Interviewer: The target is a Nudix hydrolase from Muldoonvirus: MEVSAGVLIFRNGSSPAILMGHATGTNRWDIPKGHIEEGEAPIEAACRELKEETGINIIPSYLMDIGRHEYIKGKKDLHLFVYTGFQDFVPAKCVCTSYFERDGEQIPEMDAFAWVHLKNLKKYAGKSLVALINELSIKHKFF

The starting nanobody, numbered sequentially along its chain, is: QVQLQESGGGLVQAGGSLRLSCAASGNMISLLHMGWYRQAPGKEREFVAAINILGITIYADSVKGRFTISRDNAKNTVYLQMNSLKPEDTAVYYCASGRKTYWGQGTQVTVSS

Co-folded model of the target and the binder:
């Protein structure tokens, strides 16, 4: 069973939005998340993946643990955190330093960043993330 | 909808204390951050203090050491304990949530010399 850790960063307003990155070369957007490494606590993985994928560096004590959830049945769980700190983030200042190789070149995993309104999430995110966000609404009364 | 209701304002002599309360209702993300702002006549609304759902606080420099913000998550209520009050603390105090997204009606605090 693979376990990833990820961070929800909200921008409040009359229509709440979350910080997402565009997966390079695809039509999909995702939250900053990635595999939890051997010996790594979920909160450490969440902070590391956030920094690698967006350049955002936060103090771990500002992350609220909202638990480990089934993400892809039988294959993957996702341990989610919510950022509760006081920093304002600007998507245009985010920079991904996590790369994959294509034709001998290093390509960033994410190449654009945006606030994605939750009402528009189906247009941007994969089915697993949409389902999980809906579950969080029921369990935590997020929305 | 988010609803915020302040209480506890009033008239107090300099050096005195007041405790403000803000009762809130709303969804979790709209209440992750709660705080207090104040506005004196003819001035812009200014930040006083904020607290997140984990209990981490920040304060404006002008109130550090005199004011204490706290919250009771079970009641969705935020408090502002104001000690060593000065005439320059006189203002309408507003509860806010979602950073600066939702606002209460305000409660008047008047500090006489």

Designer: Every structure and binding outcome here is computed rather than measured.

Interviewer: The binder's N27, in CDR1, rests against the target's F142 and F143. Does N27->T make a better or a worse binder?

Designer: A much worse one, by prediction. The model can no longer place the binder reliably. Threonine branches close to the backbone, which may disturb a loop shape that asparagine allows.

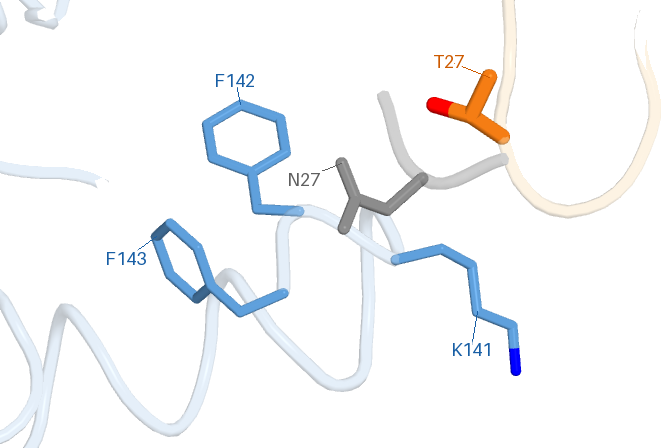
N27->T overlaid on the earlier pose near target K141, F142 and F143, with the old side chain gray, the new one orange and target residues blue. These views use one predicted model apiece and draw its polar contacts as dashes; a bond that most other predictions lack is treated as absent in the text.

Interviewer: Would you expect N27->F, beside those same phenylalanines, to help engagement?

Designer: No, it should hinder it badly, and the pose is again uncertain. Aromatic neighbors don't guarantee room for another ring. Both results suggest that asparagine's particular shape matters, so it stays.

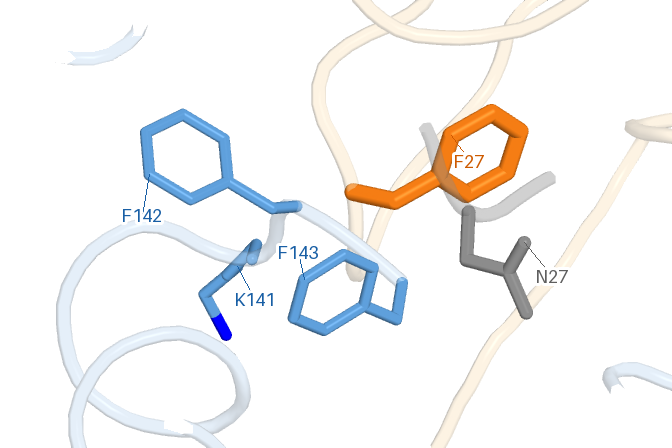
N27->F beside target K141, F142 and F143.

Interviewer: The binder's H33, in CDR1, hydrogen-bonds to the backbone of target T84 and G85 and touches T84 and F86. How does H33->P rank against the reference, our best design so far?

Designer: The reference is predicted to bind more strongly. Proline only grazes T84 and F86 and has no donor for those bonds. Binder I53 also leaves target M64. New contacts from binder L32 and R99 apparently don't compensate.

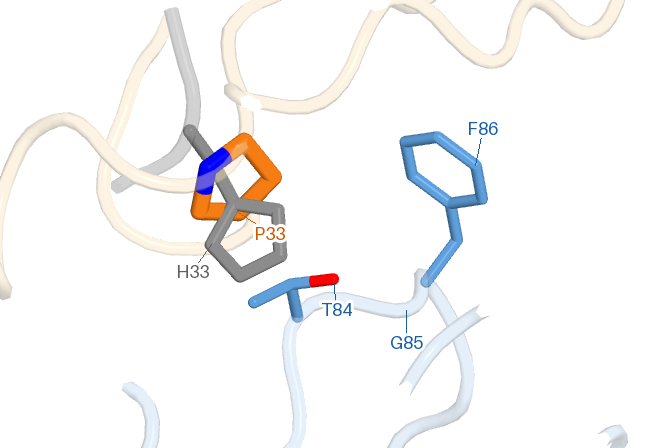
H33->P with target T84, G85 and F86.

Interviewer: The binder's M28, also in CDR1, lies against target M64 and F142, and its backbone bonds to that of K141. Does M28->N outperform the reference?

Designer: No, it is predicted to underperform by a wide margin, with no dependable pose. A polar amide is probably a poor partner for those greasy side chains.

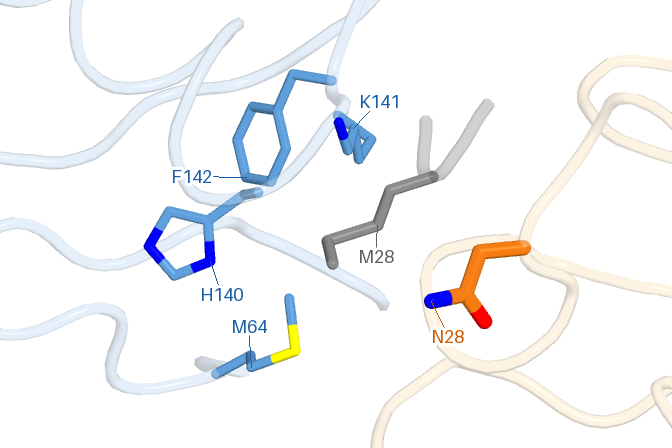
M28->N overlaid on the earlier pose near target M64, H140, K141 and F142.

Interviewer: At that same spot by M64 and F142, how's binding affected by M28->L?

Designer: Positively, the prediction says. Leucine keeps the K141 backbone bond and the F142 contact, though it drops M64. It is hydrophobic like methionine but less flexible, so it may settle against the ring at less cost. This candidate becomes the reference.

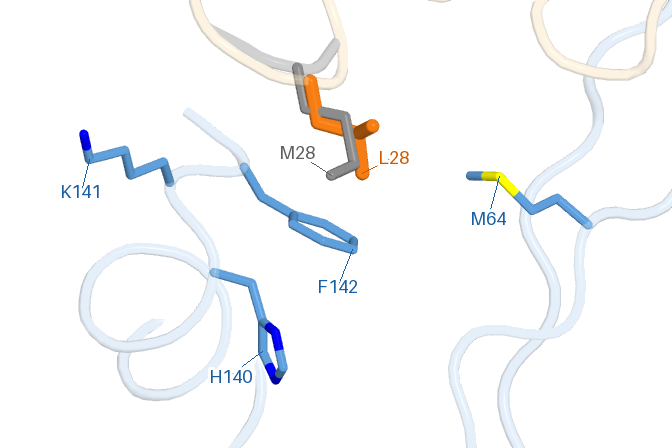
M28->L among target M64, H140, K141 and F142.

Interviewer: In CDR3, the binder's R99 forms a salt bridge with target D88, bonds to the F86 backbone, and touches N12 and F86. Is the binder better or worse with R99->N?

Designer: Neither; predicted binding stays comparable. Asparagine just brushes D88, while binder I29, L32 and I53 gain contacts with target N12, V82 and T84, respectively. Either those compensate or the salt bridge contributes little. The reference keeps arginine.

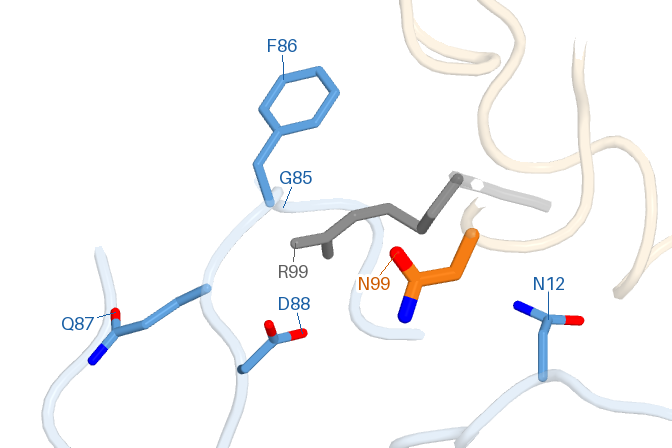
R99->N near target N12, G85, F86, Q87 and D88.

Interviewer: Next door, the binder's G98 hardly reaches target N12. Should G98->L help engagement?

Designer: No, it should hinder it severely. Leucine makes only glancing contact with target G13, and binder T101 loses its contact there. CDR3 may need glycine's small size or backbone freedom.

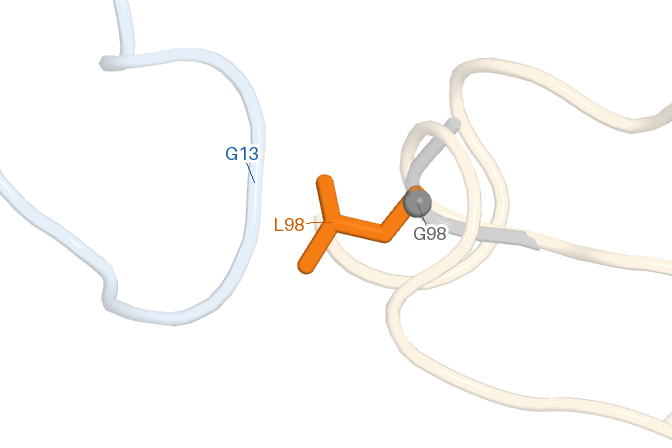
G98->L near target G13.

Interviewer: In CDR2, the binder's N52 hydrogen-bonds to both the side chain and backbone of target T84, and sits against T84 and F86. Which binds more strongly, N52->T or the reference?

Designer: The reference, as modelled. Threonine still touches both residues but loses the hydrogen bonds. Its hydroxyl probably can't reach where the amide does.

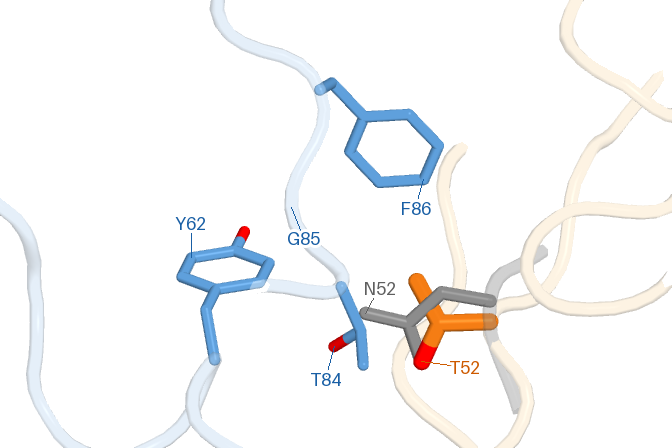
N52->T with target Y62, T84, G85 and F86.

Interviewer: Does N52->Y, at that same site by T84 and F86, outperform the reference?

Designer: No, its predicted binding falls far short, and no trustworthy pose emerges. Tyrosine is probably too bulky to stand in for a compact amide.

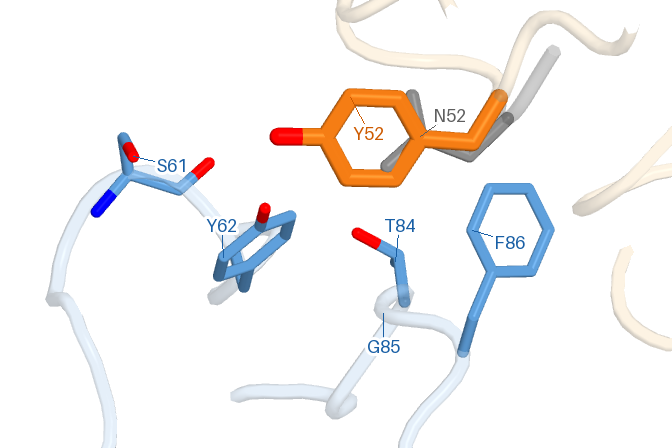
N52->Y near target S61, Y62, T84, G85 and F86.

Interviewer: The binder's I51, in CDR2, only skims target F86. What does I51->F do to binding?

Designer: It is predicted to hurt greatly, leaving the pose unresolved. So faint a contact doesn't explain that. This position usually points into a nanobody's core, where a larger ring could distort CDR2.

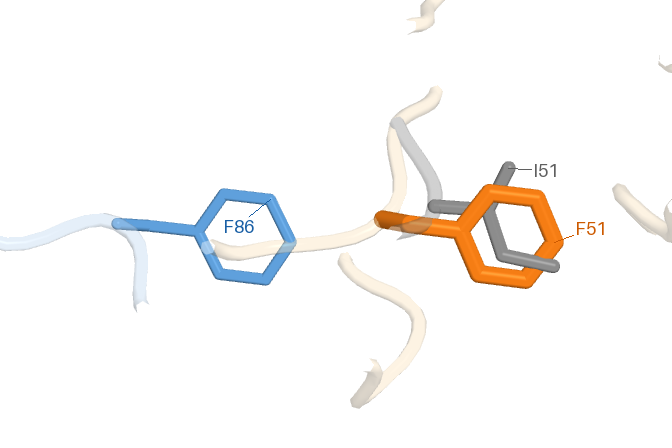
I51->F overlaid on the earlier pose near target F86.

Interviewer: Back to the binder's H33, which touches target T84 and F86 and bonds to the T84 and G85 backbone. Does H33->Q give a better or a worse binder?

Designer: A far better one, by prediction. Glutamine keeps all those interactions. Binder I29 gains a backbone bond to target N12, A50 meets F86, and I53 meets T84, while R99 loses its F86 backbone bond and T101 leaves G13. The flexible amide may preserve the bonding that proline lacks while letting its neighbors seat better. This is now the reference, carrying L28 and Q33.

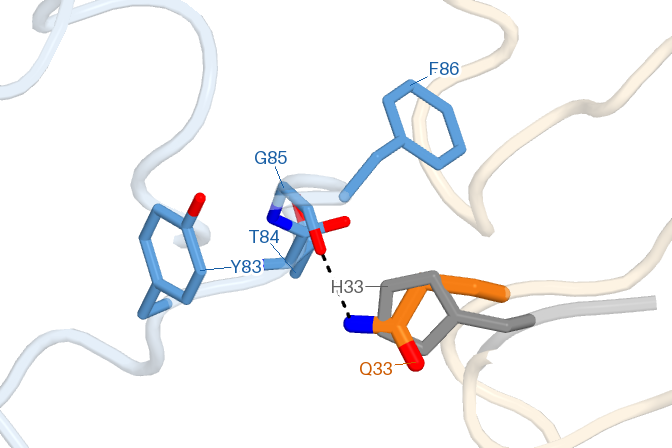
H33->Q with target Y83, T84, G85 and F86.

Interviewer: The binder's Y102, in CDR3, leans on target N12 and bonds to the G13 backbone. Would you expect Y102->R to help?

Designer: No, it should hinder engagement. Arginine loses both interactions and merely grazes target G13 and S14, although binder L32 gains contact with V82. A rigid ring likely supports this target loop better than a mobile, charged chain.

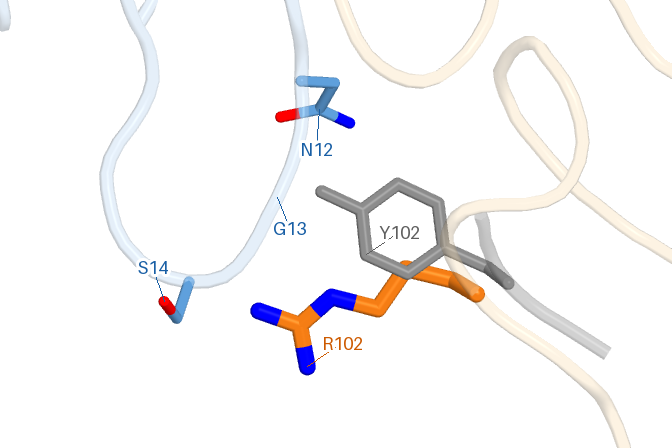
Y102->R beside target N12, G13 and S14.

Interviewer: The binder's I56, in CDR2, contacts target S61 and Y62. Rank I56->M against the reference.

Designer: They look equivalent in the prediction. Methionine gives up S61 but keeps Y62, so hydrophobic contact with that ring may be enough. Isoleucine stays.

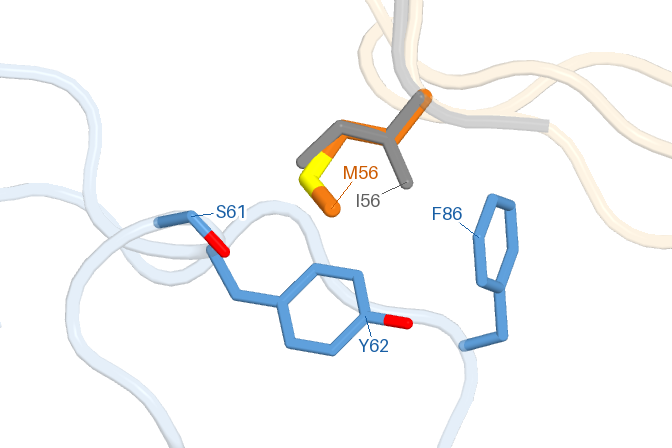
I56->M near target S61, Y62 and F86.

Interviewer: The binder's L28 touches target F142 and bonds backbone to backbone with K141. Does L28->I outperform the reference?

Designer: No, it is predicted to underperform badly, despite keeping both interactions. Binder I29, T101 and Y102 lose contacts with target N12, while R99 picks up N12 and T101 moves to G13. Unlike leucine and methionine, isoleucine branches right beside the backbone, which may nudge the loops out of position.

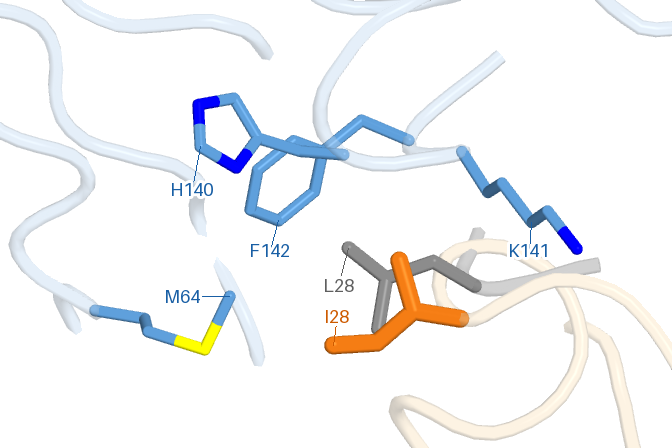
L28->I among target M64, H140, K141 and F142.

Interviewer: The binder's I58, in CDR2, sits against target F86. How's binding affected by I58->T?

Designer: Very negatively, according to the model. Threonine still reaches F86, but the contacts around N12 rearrange just as they do with L28->I. A smaller, more polar side chain probably covers the ring poorly.

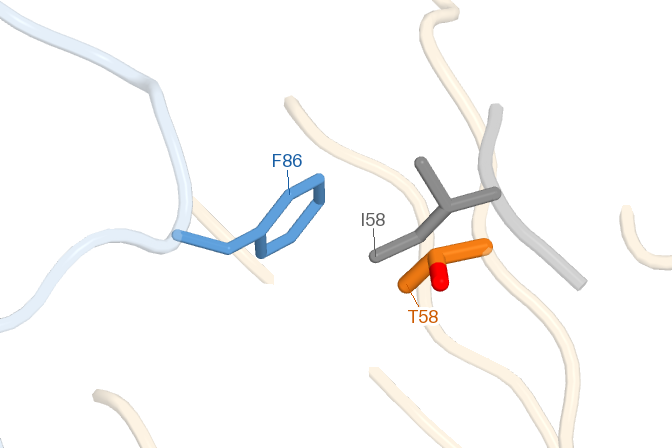
I58->T beside target F86.

Interviewer: The binder's A50 also touches F86. Is A50->G better or worse?

Designer: Worse, in the prediction. Glycine is left with only a trace of that contact. Alanine's methyl likely fills a small space beside the ring.

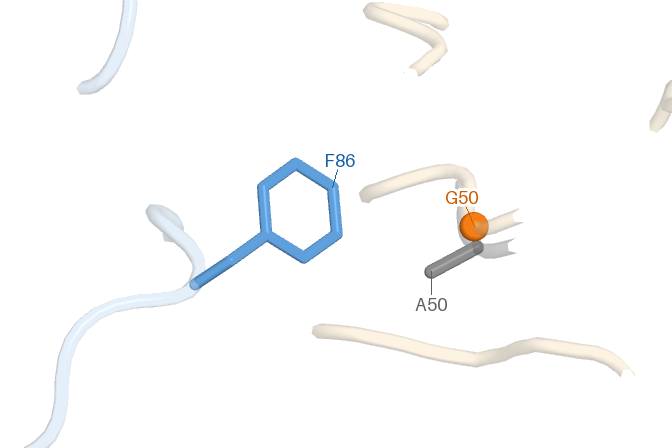
A50->G beside target F86.

Interviewer: Returning to the binder's I58 and its contact with F86, should I58->L help engagement?

Designer: No, predicted engagement seems unaffected. Leucine keeps the contact. Taken with threonine, that suggests hydrophobic bulk matters more here than branching. The reference is unchanged.

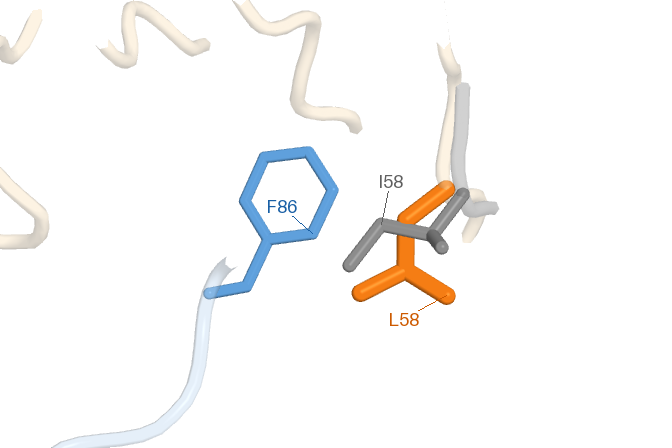
I58->L beside target F86.

Interviewer: The binder's I29, in CDR1, nestles among target F10, P16, F142 and F143, with a backbone bond to N12. Which binds more strongly, I29->K or the reference?

Designer: The reference, by a large predicted margin. The pose shifts and lysine scarcely reaches target K141. Binder N27 loses F142 and F143, and I53 loses T84. Burying a charge in that hydrophobic cluster is probably too costly.

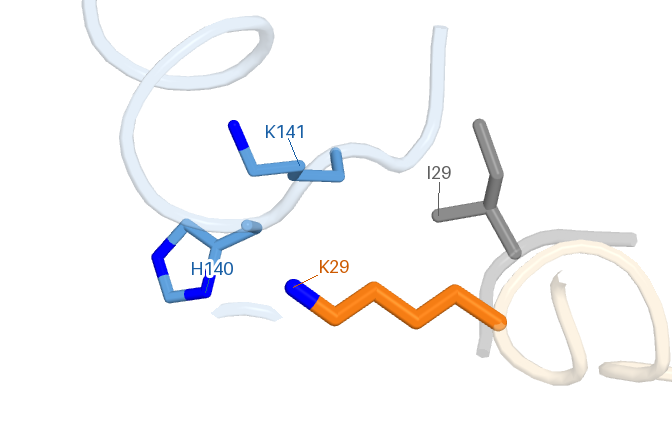
I29->K near target H140 and K141, with the old binder overlaid on the new pose.

Interviewer: Which design comes out best overall?

Designer: The one carrying M28->L and H33->Q. It has a confidently modelled interface and is predicted to bind far better than the start: QVQLQESGGGLVQAGGSLRLSCAASGNLISLLQMGWYRQAPGKEREFVAAINILGITIYADSVKGRFTISRDNAKNTVYLQMNSLKPEDTAVYYCASGRKTYWGQGTQVTVSS

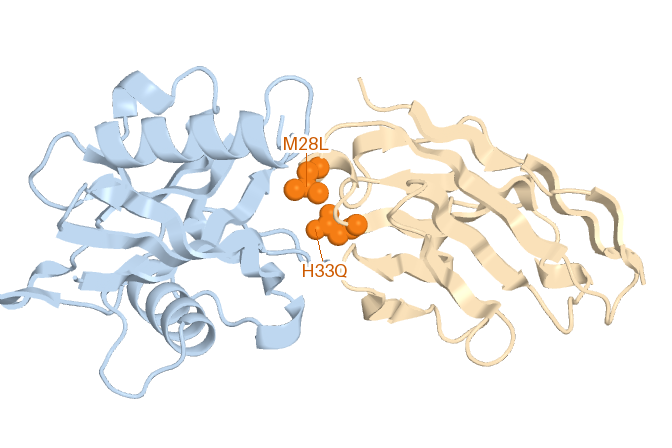
The final complex, with the target pale blue, the binder pale orange and the side chains that differ from the start as orange spheres.

Interviewer: So what does this target want from a binder?

Designer: The predictions favor hydrophobic cover for its aromatic side chains and well-placed hydrogen bonds to its backbone. Around target F10, F142 and F143, that means asparagine at binder position 27, leucine at 28 and isoleucine at 29. At target T84 and G85, they favor amides, with Q33 bonding to both and N52 to T84. Target F86 is best flanked by alanine at 50 and isoleucine or leucine at 58, while Y62 accepts isoleucine or methionine at 56. In CDR3, they favor Y102 against target N12 and G13, whereas the salt bridge from R99 looks dispensable.

They disfavor charge or polarity at binder positions 28, 29 and 58, branching beside the backbone at 27 and 28, and added bulk at 27, 51, 52 and 98. They also argue against giving up the hydrogen bonds at 33, 52 and 102, or the methyl at 50.